Editing a minibinder against ribosomal protein bS6

The target is small ribosomal subunit protein bS6 from the Microgenomates group.

Target sequence: MILFRAMRTYELVLILKNSLSEEKRKKLLESLKKTLGSLKVAKEEILGEKALAYPIKKEKSGYYYILSLEGETISLDFEKKLTVQEDILRHLVVRKK

Starting binder sequence: DHKGERFLIWVPDPNDPDAEPVLVLVRASDEGKPISYDVSDQGVERDVTVIMTTDKDGNLVFIVDVDGKKYKMTAKDYVRLN

A model of the two together, with the target as the first chain:
């Protein structure tokens, strides 16, 4: 008997450089989705340009996405890839306890 | 979905006030009700509890506990997402 895998929902906030073109933003998002492994993107919300509370990499605004993810767990390798991506100003993963 | 609004809140780093603020995503909740989250902000994991409340002038305020330190966050510290 195979034990049931724990299914969890996460929200991933991505704040991209607002200076990226729409084409580059789309390519970046598709590239990131390929590294999610077994996680599914249940919902993609494009929130667009919003101000930053402080400048990041000399940007005063960012381009915001929220991805609702479903699956077992987000890998540390995935988060490390986000951290080294030059065009991502900030990323945040949240799960309600 | 009939769920309430979502907010991004910039909170001082409890371990280094000169560091970039900690970012938290929260959902609107009943006033005074603490809601807890597991947060990974750029890969740094934190325990966060948020209380949504209103000051005497009717302004929305969040009381945010990050790893045991409490902060009062006002309109300049958060962004309404939807």
């Amino acid at each position: 008997m195979i034990l049931f895998r724990a299914m969890r929902t996460y929200e991933l906030v991505l704040i991209l450089k607002n200076s990226l073109s729409e084409e580059k933003r789309k390519k970046l998002l598709e590239s990131l989705k390929k590294t999610l492994g077994s996680l599914k993107v249940a919902k993609e919300e494009i929130l667009g340009e919003k101000a930053l509370a402080y400048p990041i990499k000399k940007e005063k605004s960012g381009y915001y996405y929220i991805l609702s993810l479903e699956g077992e767990t987000i890998s540390l390798d995935f988060e490390k890839k986000l951290t080294v991506q030059e065009d991502i100003l900030r990323h945040l993963v949240v799960r309600k306890k | 979905d009939h769920k309430g609004e979502r907010f991004l809140i910039w909170v001082p780093d409890p371990n280094d006030p000169d560091a970039e603020p900690v970012l938290v995503l929260v959902r609107a909740s009943d006033e005074g009700k603490p809601i807890s989250y597991d947060v990974s902000d750029q890969g740094v994991e934190r325990d966060v509890t948020v209380i949504m409340t209103t000051d005497k002038d009717g302004n929305l305020v969040f009381i945010v506990d990050v790893d045991g330190k409490k902060y009062k966050m006002t309109a300049k510290d958060y962004v309404r997402l939807n």

Every structure here is predicted, and each verdict on binding is computed from those structures rather than measured.

Candidate 1. With p.Ser36Asp in the binder, the target is predicted to be engaged about as well as by the starting design. In the binder's third strand, either residue rests against target Lys97 and shares a backbone-to-backbone hydrogen bond with it. Binder Gly43 gains a backbone hydrogen bond to target Glu79, but the added negative charge brings no evident benefit. Ser36 stays.

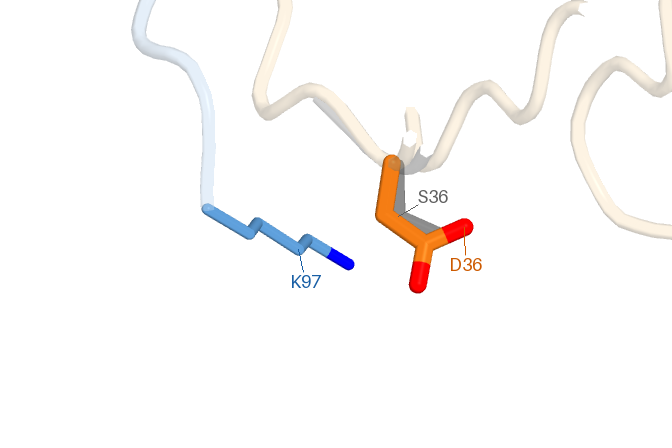
The p.Ser36Asp edit beside target Lys97, with the old side chain in gray, the new one in orange and the target in blue. Dashes in these pictures mark polar contacts in a single prediction; the discussion ignores those that don't recur across predictions.

Candidate 2. With p.Ser40Ile, binding is expected to stay level with the starting design. Isoleucine keeps this third-strand position's backbone pairing with target Val93 but lacks a hydroxyl, and the hydrogen bond to target Glu79 disappears. Binder Gln42 also loses its hold on target His91. These losses seem tolerable here, but the edit is not kept.

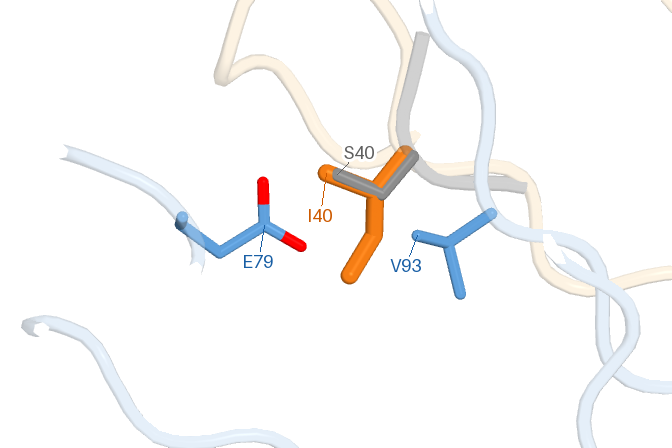
The p.Ser40Ile edit with target Glu79 and Val93.

Candidate 3. Set against the starting design, p.Glu20Pro is indistinguishable in predicted binding. The glutamate, in a binder loop, has a hydrogen bond to target Tyr54 and a salt bridge to target Arg90. Proline retains only the packing against Tyr54, which suggests that those polar links add little at this stage. Glu20 remains.

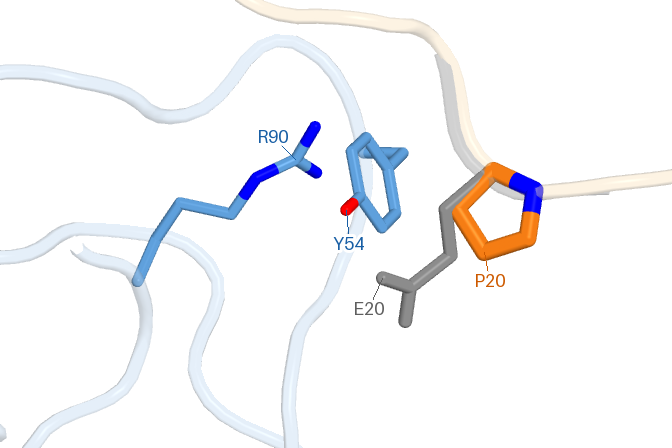
The p.Glu20Pro edit with target Tyr54 and Arg90.

Candidate 4. With p.Ile35His in place, the modelled binder engages the target about as well as the starting design does. Histidine preserves this third-strand position's packing against target Lys96 and adds a hydrogen bond to it. Such a bond may do little more than replace one to water. The starting sequence is still the best design so far.

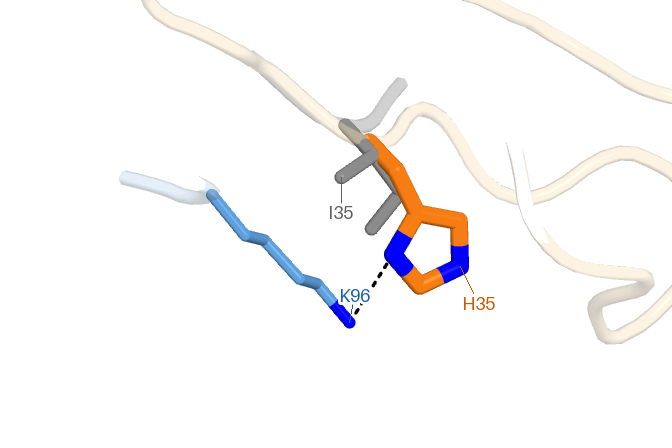
The p.Ile35His edit next to target Lys96.

Candidate 5. Once p.Leu25Pro is introduced, binding is expected to increase over the starting design. Leucine in the binder's second strand lies against target Glu11 and Val13, whereas proline meets Val13, Leu92 and Val94. Binder Arg6 also gains contact with target Ile66, while binder Glu20 stops packing against target Tyr54. Proline often disrupts strands, but here a better fit to the nonpolar surface around target Val94 may outweigh that cost. The edit is carried forward.

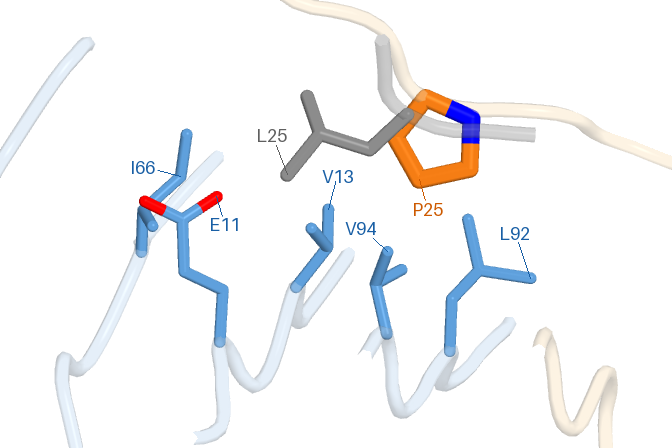
The p.Leu25Pro edit among target Glu11, Val13, Ile66, Leu92 and Val94.

Candidate 6. Compared with the best design so far, p.Trp10Phe is superior in predicted binding. From the binder's first strand, both aromatic side chains cover Leu52, Ala53 and Tyr54 in a target loop. The smaller ring may sit more comfortably, though the unchanged contacts do not explain the gain. Phe10 is kept alongside Pro25.

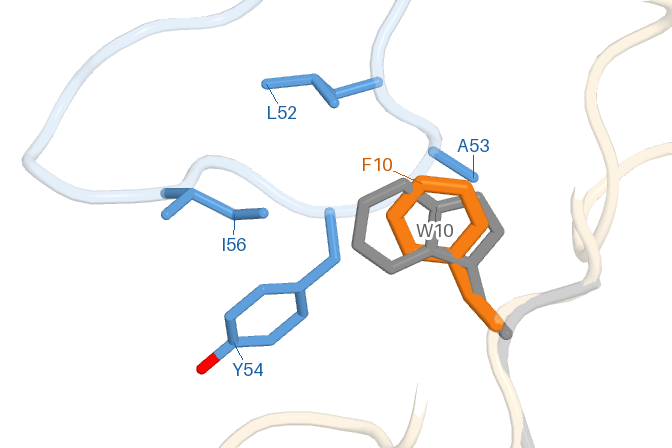
The p.Trp10Phe edit with target Leu52, Ala53, Tyr54 and Ile56.

Candidate 7. With p.Val79Trp, the target is predicted to be held about as well as by the best design so far. Valine in the binder's seventh strand touches target Ala51 and Leu52, while the bulkier tryptophan reaches Leu47, Lys50 and Tyr64 instead. Among other shifts, binder Phe10 leaves target Leu52 and Ala53, and binder Arg6 nears the like charge of target Lys43. Gains and losses plausibly cancel, and Val79 stays.

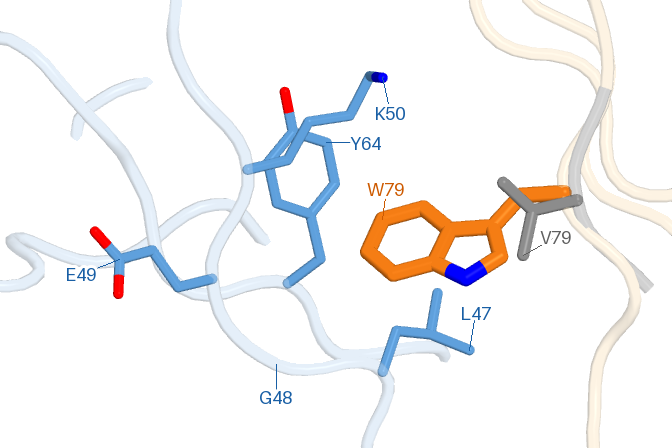
The p.Val79Trp edit near target Leu47, Lys50 and Tyr64, with the old binder laid onto the new pose.

Candidate 8. With p.Val26Phe, binding is expected to rise above that of the best design so far. Neither residue at this second-strand position makes lasting contact with the target. Binder Glu20 loses its salt bridge to target Arg90, and binder Pro25 loses contact with target Leu92, so the contacts leave the improvement unexplained. An effect on the binder's own fold is possible. Phe26 joins Phe10 and Pro25.

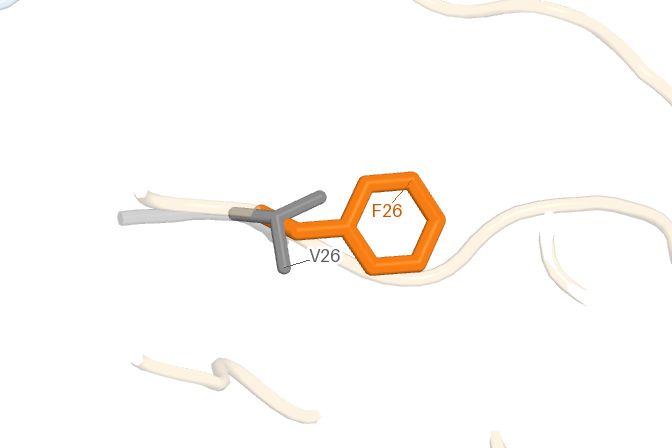
The p.Val26Phe edit, with no target residue near enough to draw.

Candidate 9. Set against the best design so far, p.Pro21Val is far inferior in predicted binding. Proline in this binder loop nestles against target Tyr54 and Ile56. Valine keeps the backbone hydrogen bond to target Arg90 but loses that packing, and binder Phe10 comes away from target Leu52 and Ala53. Proline's ring restricts the backbone, so it probably supplies loop shape as well as a nonpolar surface. The edit is dropped.

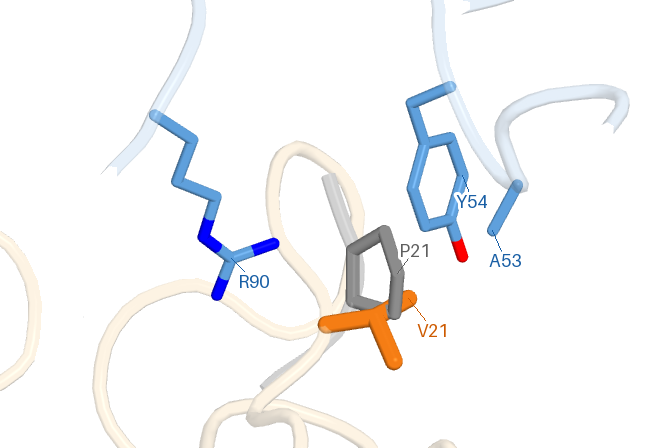
The p.Pro21Val edit near target Ala53, Tyr54 and Arg90, with the old binder superimposed on the new pose.

Candidate 10. With p.Asp41Glu in place, the target is predicted to be engaged less well than by the best design so far. Both acids at this third-strand position form a salt bridge with target Arg90 and touch Leu92, and glutamate adds packing against Arg90 and His91. However, binder Pro12 parts from target Tyr54, and binder Glu20 from target Ile56 and Lys57. Making room for the longer side chain may unsettle these loop contacts. Asp41 is retained.

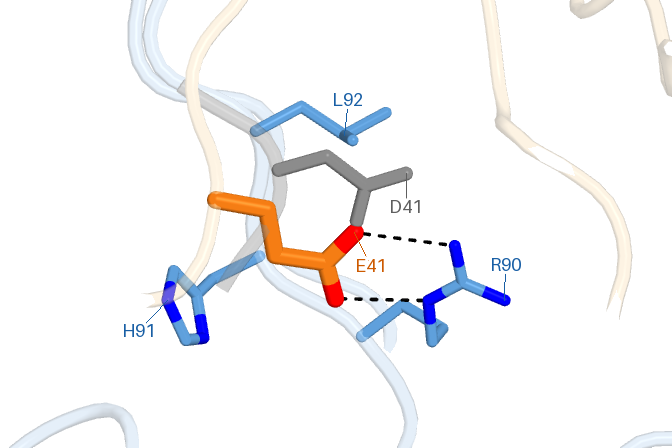
The p.Asp41Glu edit with target Arg90, His91 and Leu92.

Candidate 11. Once p.Glu20Ser is made, binding is expected to fall far below that of the best design so far. Binder Glu20 now lies against target Ile56 and hydrogen-bonds to the backbone of Lys57. The short serine makes no lasting contact, and binder Pro21 also loses target Ile56. Proline was tolerated here in candidate 3, but Glu20 had different partners then, so the position's importance probably depends on the surrounding design. Glu20 stays.

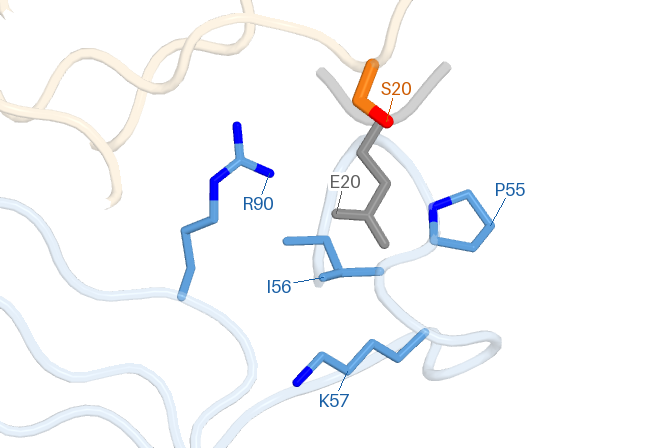
The p.Glu20Ser edit with target Pro55, Ile56, Lys57 and Arg90.

Candidate 12. The p.Arg80Tyr variant cannot be told apart from the best design so far in predicted binding. Either side chain at this seventh-strand position only grazes target Lys50. That likely explains why trading a positive charge for an aromatic ring matters so little. The edit is not kept.

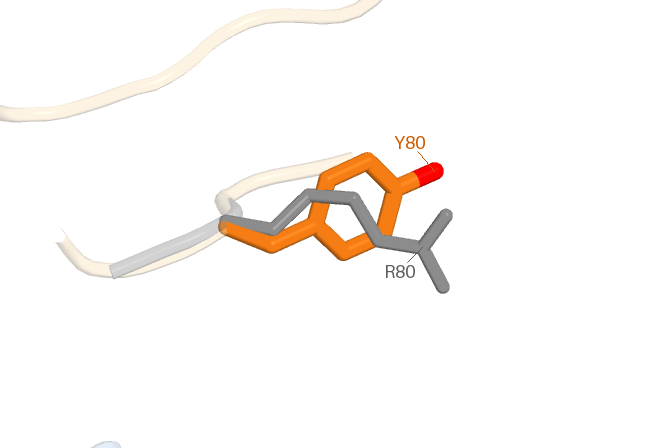
The p.Arg80Tyr edit, with no target residue within drawing range.

Candidate 13. With p.Leu81Glu, the modelled binder engages the target far less well than the best design so far. Leucine, near the binder's C-terminus, leans on target Tyr64 and makes a backbone hydrogen bond to Lys50. Glutamate loses these contacts and puts a negative charge near target Glu45. Binder Pro12 and Glu20 also let go of the target loop. Lost packing and charge repulsion are both plausible causes, and Leu81 remains.

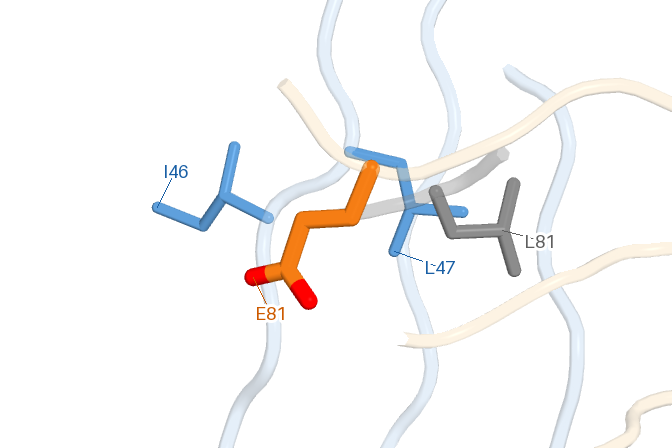
The p.Leu81Glu edit near target Ile46 and Leu47, with the old binder laid onto the new pose.

Candidate 14. With p.Tyr78Glu, binding is expected to stay level with the best design so far. Both residues at this seventh-strand position merely brush target Ala53. Hydrogen bonds appear from binder Arg80 to target Lys50 and from binder Asn82 to target Glu45, but binder Arg46 approaches the similarly charged target Arg90. These changes may offset one another. Tyr78 stays.

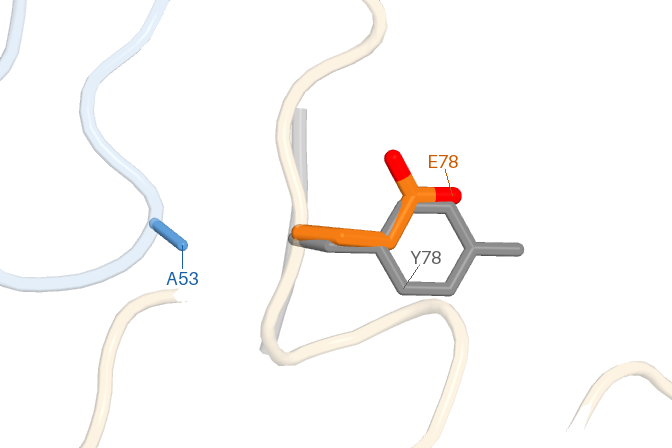
The p.Tyr78Glu edit beside target Ala53.

Candidate 15. Against the best design so far, p.Glu20Lys is greatly inferior in predicted binding. Lysine settles against target Tyr54, giving up glutamate's contacts with Ile56 and the Lys57 backbone. Binder Pro12 loses its packing and binder Asp77 its hydrogen bond with target Tyr54, while binder Pro21 leaves target Ile56. Taken with serine, this suggests that length alone is not enough: the loop in its present arrangement seems to favor a long side chain that can accept a hydrogen bond. The edit is dropped.

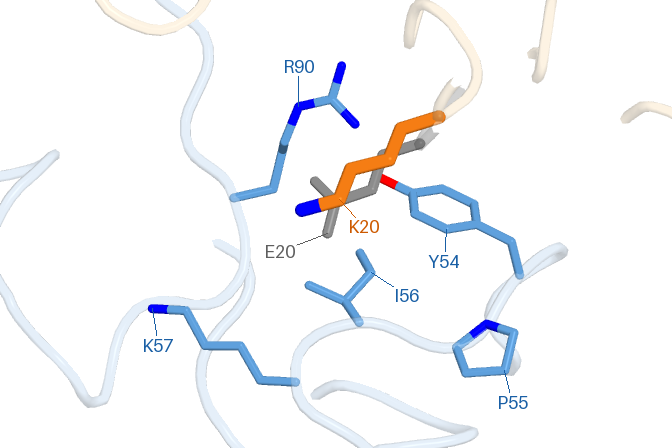
The p.Glu20Lys edit with target Tyr54, Pro55, Ile56, Lys57 and Arg90.

Candidate 16. With p.Gln42Ala in place, the target is predicted to be held much more weakly than by the best design so far. Glutamine, in the loop after the binder's third strand, lies along target Arg90 and His91 and pairs with the His91 backbone. Alanine scarcely reaches His91, and binder Pro12 and Glu20 lose contacts with the target loop. Alanine has the same backbone groups, so glutamine's side chain probably helps position them. Gln42 is retained.

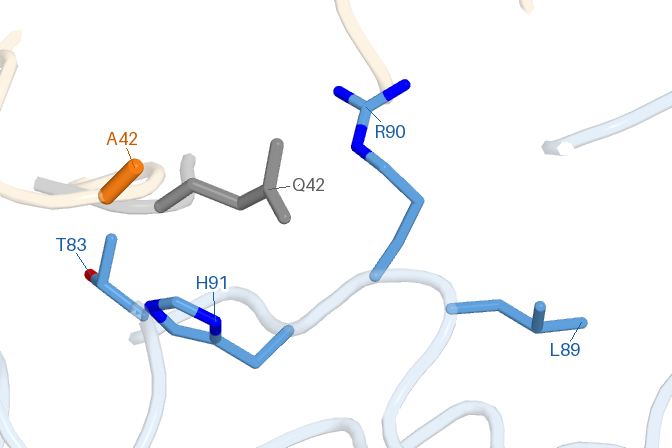
The p.Gln42Ala edit with target Thr83, Leu89, Arg90 and His91.

Candidate 17. Once p.Arg6Lys is introduced, binding is expected to decrease relative to the best design so far. Lysine keeps this first-strand position's salt bridges to target Glu11 and Glu45, and exchanges contact with Ile66 for packing against Glu45 and a hydrogen bond to Ser68. The binder shifts, moving its Phe10 off target Leu52, Ala53 and Tyr54 and onto Lys50. Since the charge is conserved, arginine's reach and flat guanidinium group may be what helps set the pose. Arg6 stays.

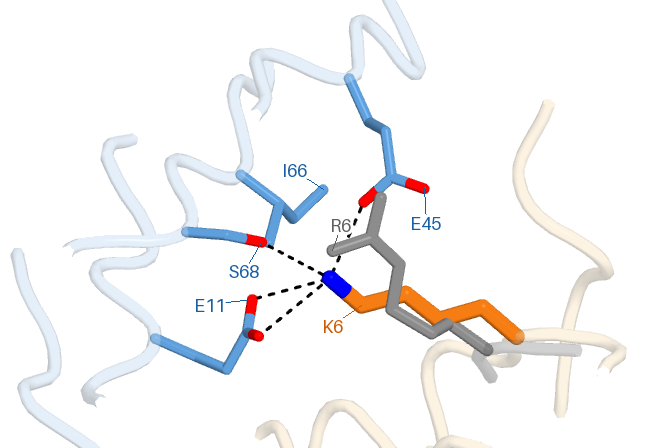
The p.Arg6Lys edit near target Glu11, Glu45, Ile66 and Ser68, with the old binder superimposed on the new pose.

Candidate 18. Set against the best design so far, p.Pro25Tyr is about equal in predicted binding. Tyrosine keeps the contact with target Val94 and extends to Glu11 and Val13, but binder Arg6 and Arg27 lose their salt bridges to target Glu11. Extra packing may balance the lost charge pairing. Proline and tyrosine both reach target Val94, as the original leucine does not, hinting that this contact matters more than proline's rigidity. Pro25 remains.

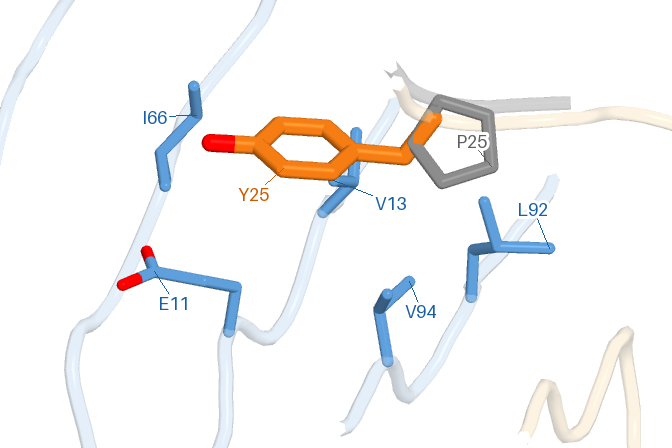
The p.Pro25Tyr edit among target Glu11, Val13, Ile66, Leu92 and Val94.

The best design overall carries p.Trp10Phe + p.Leu25Pro + p.Val26Phe. It is predicted to bind far better than the starting design, and its interface is modelled with confidence.

Final binder sequence: DHKGERFLIFVPDPNDPDAEPVLVPFRASDEGKPISYDVSDQGVERDVTVIMTTDKDGNLVFIVDVDGKKYKMTAKDYVRLN

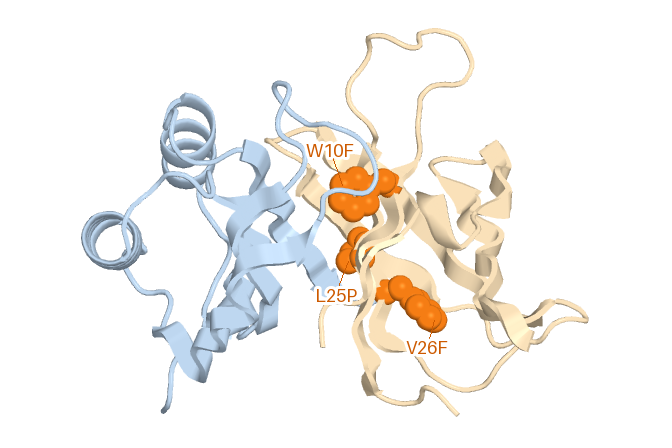
The whole final complex, with the target in pale blue, the binder in pale orange and the side chains that differ from the start as orange spheres.

For this target, the predictions favor a binder whose third strand pairs with the target backbone at Val93, Arg95 and Lys97. Beside that strand, they favor aspartate at binder position 41 opposite target Arg90, glutamine at 42 against target His91, and proline or tyrosine at 25 reaching target Val94. The target loop from Leu52 to Lys57 is best served by phenylalanine at binder position 10, proline at 21 and, in the improved design, glutamate at 20. Every candidate with weaker predicted binding loses some contact with this loop. Binder position 6 favors arginine paired with target Glu11 and Glu45, position 81 favors nonpolar leucine against target Tyr64, and phenylalanine at 26 appears to help indirectly.

The predictions argue against trimming binder Gln42 to alanine, replacing binder Glu20 with serine or lysine, exchanging binder Pro21 for valine, or placing an acid at position 81 near target Glu45. Even swaps that conserve charge at binder positions 6 and 41 carry a predicted cost. The edits tried at binder positions 35, 36, 40, 78, 79 and 80 make little computed difference.